# Reading a minibinder's interface with a histone deacetylase

A proline sits in a loop of a Flavobacteriaceae histone deacetylase, its rigid ring offering a small nonpolar surface for a binder to gather around. This enzyme is our target, and the binder is a 66-residue minibinder with four helices and a short C-terminal tail.

Target sequence: MENEINEIWYACYGSNIRKERFMCYINGGTPPGALRNFTGCSDKSEPKDSRTITIDHEMYFAMKSPTWNGGGICFLKPEKDPAANTLGRTYLINSSQFIDLVRQELKFEGEIVIDFEELVKQGSYNCMTDGRYGLLLYLGEIDGKPVVSFTSENYLRDEINPPHEAYLTTIIKGLNEIYHLDEAEIIEYFSKKEGIRDLDIKDQLKEILKFSN

Starting binder sequence: SELEKLSPEDKEKEFEKFNAEMVKEFGEDFLAEKLENDEETRAFYRDIFQDYLKTGNIDQYLYAGQ

Computed backbone of the complex, before any changes:
Amino acid sequence: MENEINEIWYACYGSNIRKERFMCYINGGTPPGALRNFTGCSDKSEPKDSRTITIDHEMYFAMKSPTWNGGGICFLKPEKDPAANTLGRTYLINSSQFIDLVRQELKFEGEIVIDFEELVKQGSYNCMTDGRYGLLLYLGEIDGKPVVSFTSENYLRDEINPPHEAYLTTIIKGLNEIYHLDEAEIIEYFSKKEGIRDLDIKDQLKEILKFSN
Amino acid sequence: SELEKLSPEDKEKEFEKFNAEMVKEFGEDFLAEKLENDEETRAFYRDIFQDYLKTGNIDQYLYAGQ
Repeated sequence: MENEINEIWYACYGSNIRKERFMCYINGGTPPGALRNFTGCSDKSEPKDSRTITIDHEMYFAMKSPTWNGGGICFLKPEKDPAANTLGRTYLINSSQFIDLVRQELKFEGEIVIDFEELVKQGSYNCMTDGRYGLLLYLGEIDGKPVVSFTSENYLRDEINPPHEAYLTTIIKGLNEIYHLDEAEIIEYFSKKEGIRDLDIKDQLKEILKFSN
Repeated sequence: SELEKLSPEDKEKEFEKFNAEMVKEFGEDFLAEKLENDEETRAFYRDIFQDYLKTGNIDQYLYAGQ
């Protein structure tokens, strides 16, 4: 008991920043704007706490997700970057709930084994080879409990793809829940991200912001 | 994948298999509503069916993006 990791801070950096969206991974259901229904966790307890985090891994948009109308979805580069300032949100949850979150994202029917002690010791832990979200990252501690996120084991440079408006809207609504960013700050934040920074979508971002309030 | 070489009739049968997998993963009512009412979704759905004919599965499309 005392030597076991039973609770962790799940750190998200994409659509799960919006609590209504994240709770679909816990409870099951269909999040607003998404084309997908989630089965949820076995343990449906609400998160015990939630806090902001700045993540020192660069975020980028890649792949084509039918959940988000074929748009790119968020990943962290697996390498730390002290210059990265990815805006995230943490949820204090049971370790069993975190395993169920990973299982749902990977759509893996077999056993997912996560050695949280090894993750903390090594800084990363690959729970499924060739899984696009199979690399766990240890991001530090809050109140003596580990902060953990997950991403691709590889930087998906050949799959960079702009996010769909629905996905960006969900992230922005999440940021509005727990950050107090103005329009200029939100535009500056997303305009620097790979998948967006090479496109002239400032007007699209302004339009999204009009309808995200 | 040999699915690209199928006759038009056999591709229609293969589309039914593909659609059944998509409905299983994304829900029939929700997916049908988007396909009926959203041209962008219909266009993407056609594109992923063409990819399905190349690969034989929808595995790359199952990630929701946390």

All structures and outcomes here come from computation, and none has been measured in an experiment. Each step makes one change to the baseline, the best design up to that point.

## The tail's tip, a linking loop and helix 3

What does Q66K do at the tip of the binder's tail? Predicted affinity falls. Gln66 hydrogen-bonds to the target's Tyr10, Tyr13 and Phe150 backbone, and nestles against Tyr13, Tyr133 and Phe150. The lysine variant cannot be placed reliably. Glutamine's neutral amide both donates and accepts hydrogen bonds, a role that a charged amine probably cannot fill.

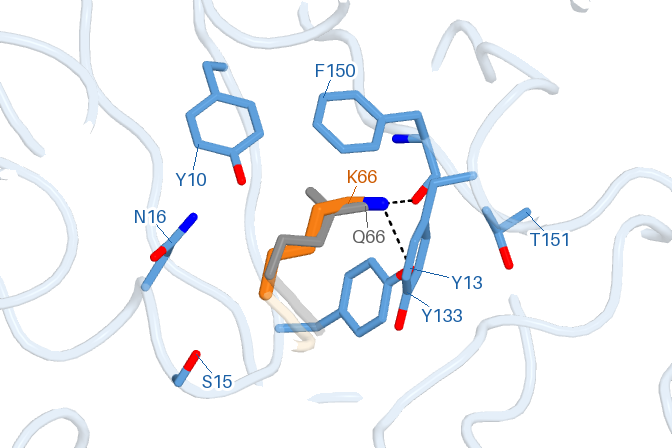
Q66K is shown with the old side chain gray, the new one orange, and target residues including Tyr10, Tyr13 and Phe150 blue. In every panel, a dashed line is a polar contact in that particular model; a bond that most other predictions lack is treated as absent in the text.

How does D38E, a longer acid in the loop before helix 3, fare? The prediction is about level, so the baseline stays. Asp38 only grazes the target's Asn69, and glutamate finds no lasting partner. Contacts elsewhere shuffle with no evident net effect.

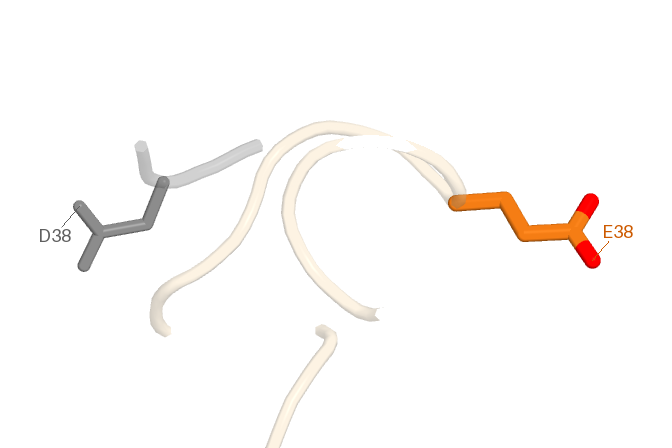
D38E is shown with the old binder laid onto the new pose and no target residue near enough to draw.

What if F44I replaces a ring in helix 3 with a branched side chain? Predicted affinity hardly moves, and the change is not kept. Phe44 lies along the target's proline loop, touching Lys64, Ser65, Pro66, Asn69 and Gly70. Isoleucine's placement is uncertain, but the tie suggests that the ring is dispensable.

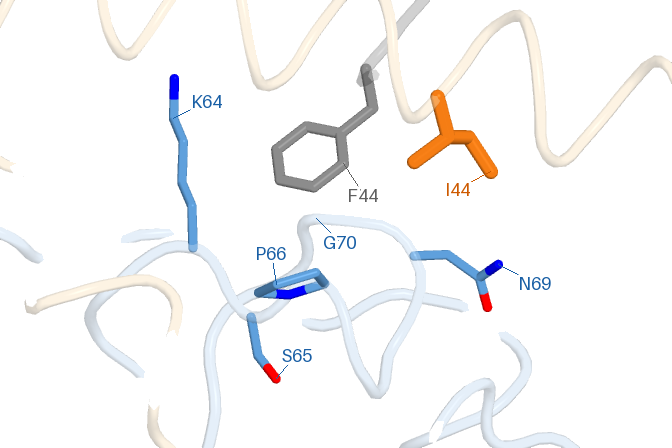
F44I appears beside the target's Lys64, Ser65, Pro66, Asn69 and Gly70.

Does the same position suit a negative charge, as in F44D? This variant comes out behind in the prediction. No trustworthy structure shows what replaces the ring's packing, though stripping water from a carboxylate against the loop could be costly.

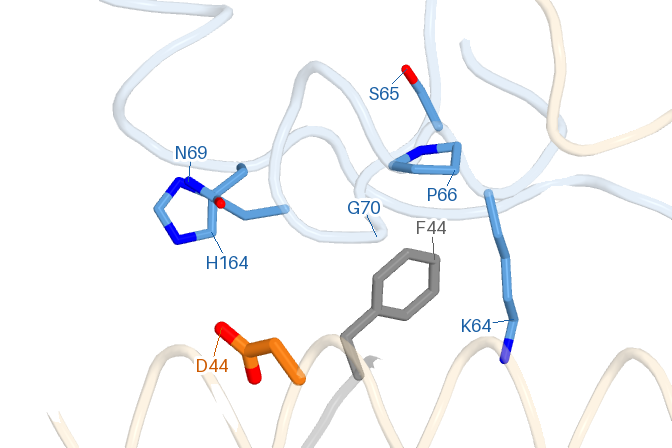
F44D is drawn with target residues including Lys64, Pro66, Asn69 and His164.

And F44Y, which keeps the ring and adds a hydroxyl? It is a predicted loss. The extra atom may be hard to fit where phenylalanine meets the loop, but the model is too uncertain to confirm this.

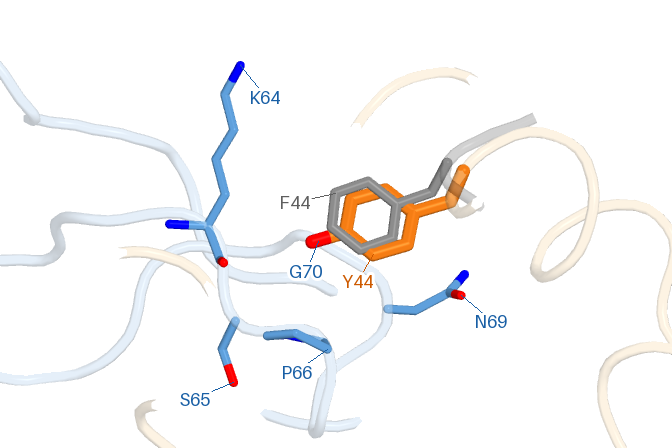
F44Y is shown near the target's Ser65, Pro66, Asn69 and Gly70.

## The tail and the region around helices 1 and 2

What follows when G65V puts a side chain next to the tail's tip? The change is expected to hurt. The backbone of Gly65 hydrogen-bonds to the target's Ser15, Arg21 and Glu105, whereas the valine variant has no dependable pose. Glycine can approach closely and bend in ways that valine cannot, which those bonds probably require.

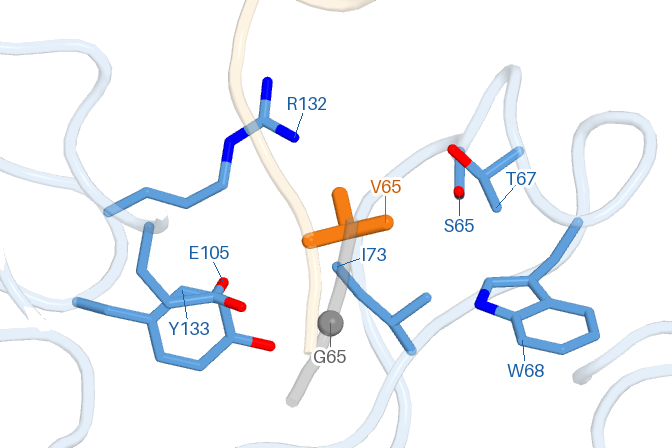
G65V sits among target residues including Trp68, Ile73, Glu105 and Tyr133.

How does helix 1 respond to F26E? Predicted affinity drops. Phe26 rests against the target's Arg36 and Pro66, and with glutamate no clear arrangement emerges. An acid might seem a natural partner for arginine, but the ring's nonpolar face appears to matter more.

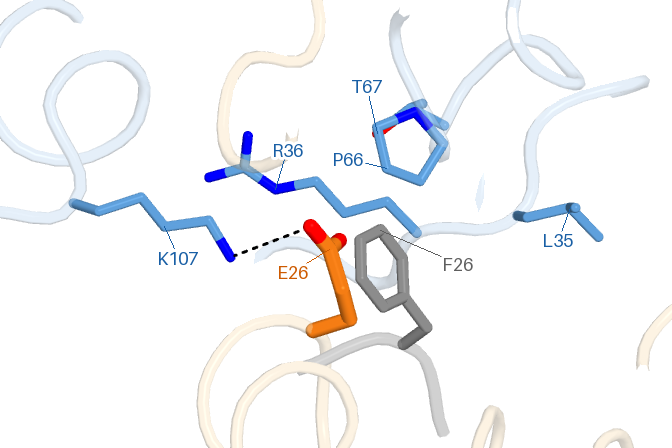
F26E is drawn with the target's Leu35, Arg36, Pro66, Thr67 and Lys107.

What about E28S, in the loop between helices 1 and 2? It brings a large predicted gain and joins the baseline. Glu28 has no stable partner, and serine only brushes the target's Leu35, Arg36 and Asn37. Its neighbours, however, engage: binder Phe26 pairs its backbone with that of target Asn37, binder Glu25 adds a backbone hydrogen bond to target Lys107, and binder Leu31 meets target Leu35. Farther off, the binder's Glu40 and Phe44 give up some contacts. A small, uncharged residue may let this region settle closer.

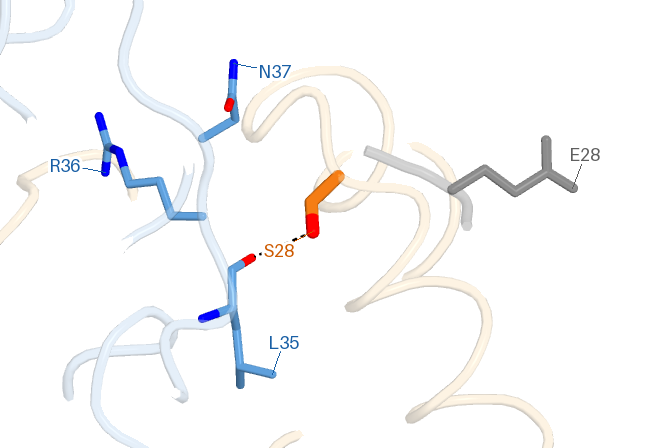
E28S is shown near the target's Leu35, Arg36 and Asn37, with the old binder laid onto the new pose.

Back at the tail's tip, what is the effect of Q66M? Predicted affinity falls steeply. Methionine is similar to glutamine in size but lacks the amide that bonds to the target's Tyr10, Tyr13 and Phe150, and its position is unresolved. Taken with lysine, this suggests that the aromatic pocket asks for specific hydrogen bonds as well as filling.

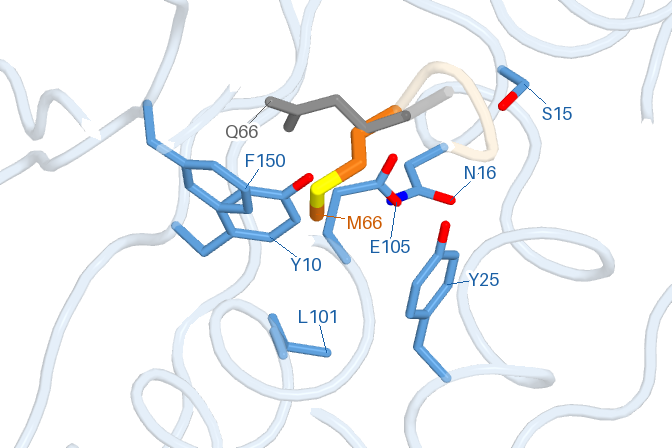
Q66M appears with target residues including Tyr10, Ser15, Asn16 and Phe150.

What happens when F26Y adds a hydroxyl to the ring in helix 1? The predicted loss is large. Tyr26 keeps the backbone bond to the target's Asn37 but leaves Arg36 and Pro66 for Lys107. The binder's Met22 and Tyr45 also lose contacts with the proline, so the hydroxyl seems to unsettle a whole cluster.

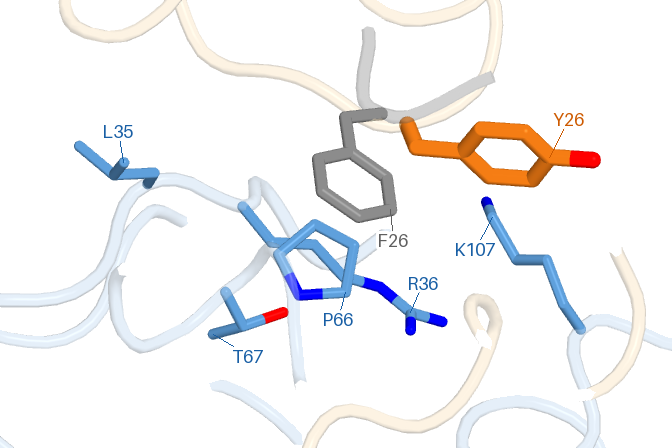
F26Y is shown with target residues including Arg36, Pro66 and Lys107.

How does a smaller ring, F26H, compare? It comes out far behind the baseline in the prediction. His26 retains the bond to target Asn37 and adds one to target Lys107, but the same contacts with Arg36 and Pro66 disappear. Every replacement tried here is more polar than phenylalanine, which points to a need for nonpolar packing.

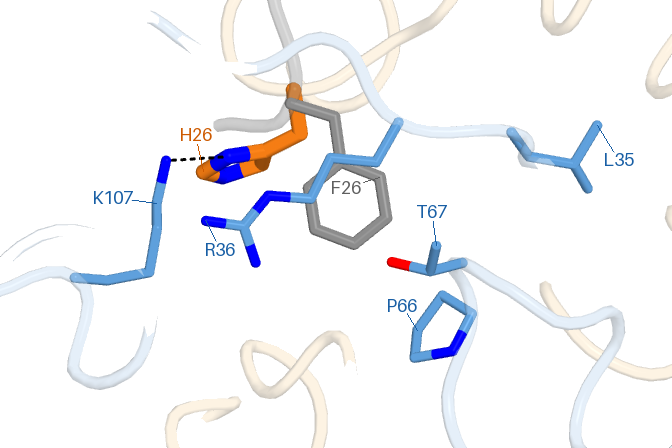
F26H is drawn beside the target's Leu35, Arg36, Pro66, Thr67 and Lys107.

What does histidine do in helix 2, as L31H? It is expected to hurt badly. Leu31 leans on the target's Leu35, and the variant yields no convincing complex. A flat, polar ring is probably a poor substitute in a contact between leucines.

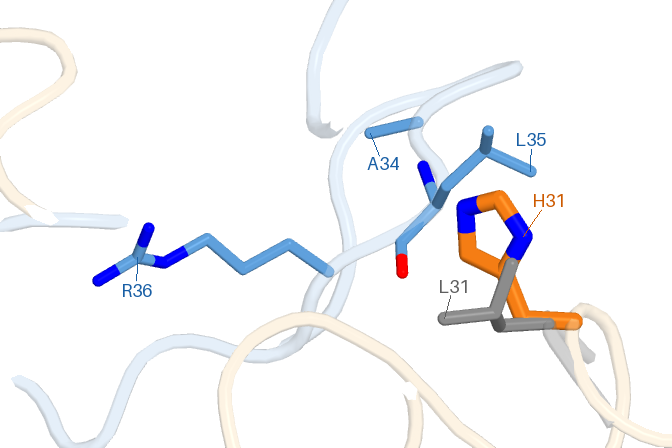
L31H is laid onto the earlier design's pose, near the target's Ala34, Leu35 and Arg36.

## Helix 3, helix 2 and the middle of the tail

What comes of shrinking a helix 3 side chain with F44S? Predicted affinity rises sharply, and serine is carried forward. In the baseline, Phe44 now touches the target's Asn69 and His164. Ser44 stays against Asn69 and hydrogen-bonds to its backbone. A short, neutral donor plausibly fits where aspartate brings charge, tyrosine brings bulk and isoleucine offers no such bond, although those were tried on an earlier baseline.

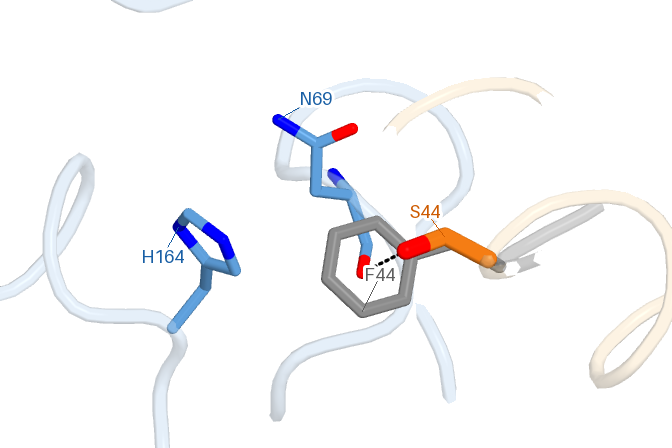
F44S is shown with the target's Asn69 and His164.

One turn along the helix, how does I48Y fare? The result is a heavy predicted loss. Tyrosine touches the target's Pro66 and Gly70, as isoleucine does, but the binder's Ser44 and Tyr45 lose their hydrogen bonds to that loop's backbone. The larger ring may wedge helix and loop apart.

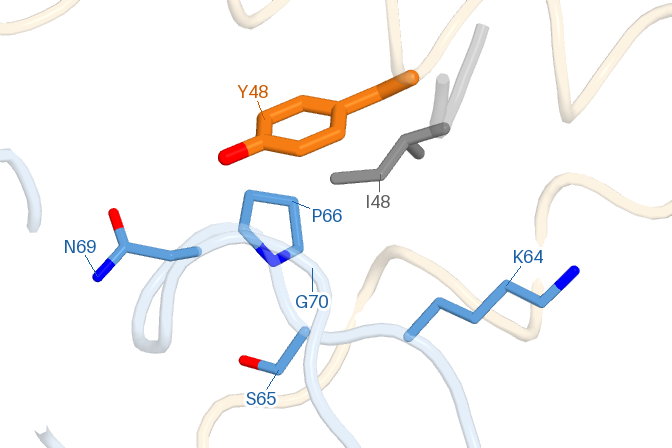
I48Y appears beside target residues including Pro66, Asn69 and Gly70.

What if F30L trades a ring in helix 2 for leucine? The variant comes out ahead in the prediction and becomes the baseline. Both side chains rest on the target's Leu35, so the local contact does not explain the difference. Elsewhere, binder Gln60 reaches target Met63, and the backbone of binder Gln66 swaps target Asn16 for Tyr167, hinting at a subtle repositioning.

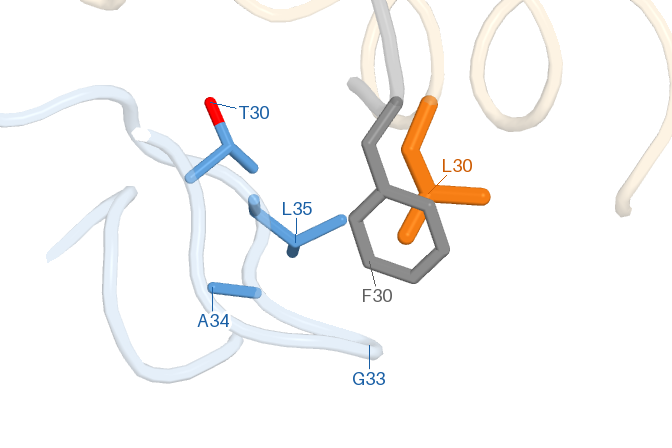
F30L is drawn with the target's Thr30, Gly33, Ala34 and Leu35.

And how does A64F, in the middle of the tail, turn out? Predicted affinity falls, so alanine stays. Ala64 tucks against the target's Arg36 and Phe38 while its backbone bonds to Trp68 and Glu105. Phenylalanine adds packing with the target's Gln104, Glu105 and Lys107 but loses Phe38 and the Trp68 bond. The added surface apparently fails to repay that disturbance.

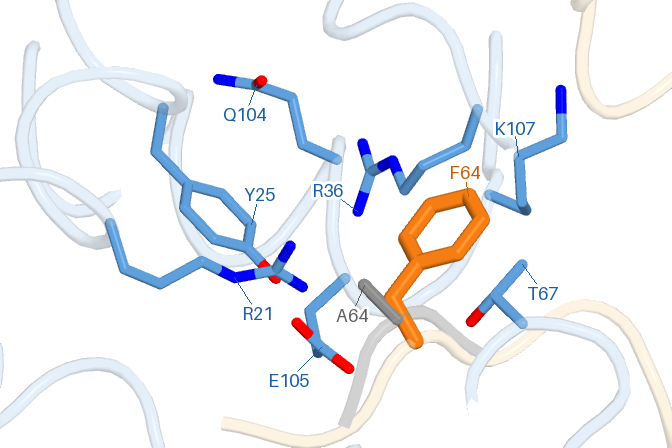
A64F sits among target residues including Arg36, Gln104, Glu105 and Lys107.

## The whole interface

The best design overall is E28S+F30L+F44S. It comes out far ahead of the start in the prediction, and its interface is modelled with confidence.

Final binder sequence: SELEKLSPEDKEKEFEKFNAEMVKEFGSDLLAEKLENDEETRASYRDIFQDYLKTGNIDQYLYAGQ

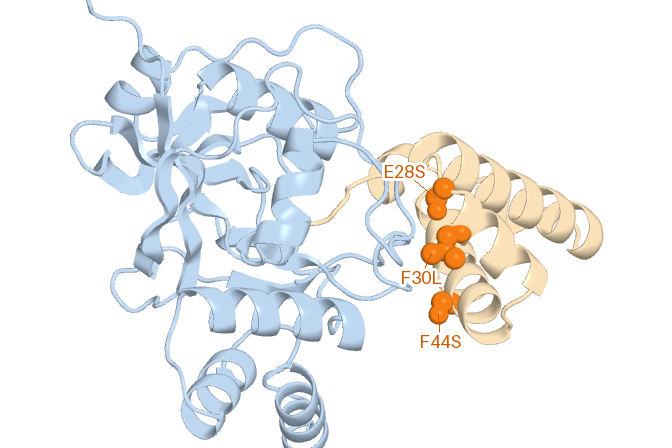
The final complex has the target pale blue, the binder pale orange and the side chains that differ from the start as orange spheres.

The predictions favor a binder anchored by its tail: small Ala64 and Gly65, whose backbones bond to the target, and Gln66, whose amide suits the aromatic pocket. The binder's Leu62 and Tyr63 add packing and hydrogen bonds, though neither is varied here.

Around the target's Pro66, they favor a nonpolar ring at binder position 26 and a moderate aliphatic side chain at 48, alongside the untested Met22, Tyr45 and Tyr61. Against the target's Leu35, they favor leucines at binder positions 30 and 31. At 28 and 44 they prefer small, neutral serine. Neither serine holds a steady contact in the final model, so their value may lie partly in making room.

The changes to avoid, by these predictions, are bulk at binder positions 48, 64 and 65, polar groups at 26 and 31, aspartate or tyrosine at 44, and loss of the amide at 66.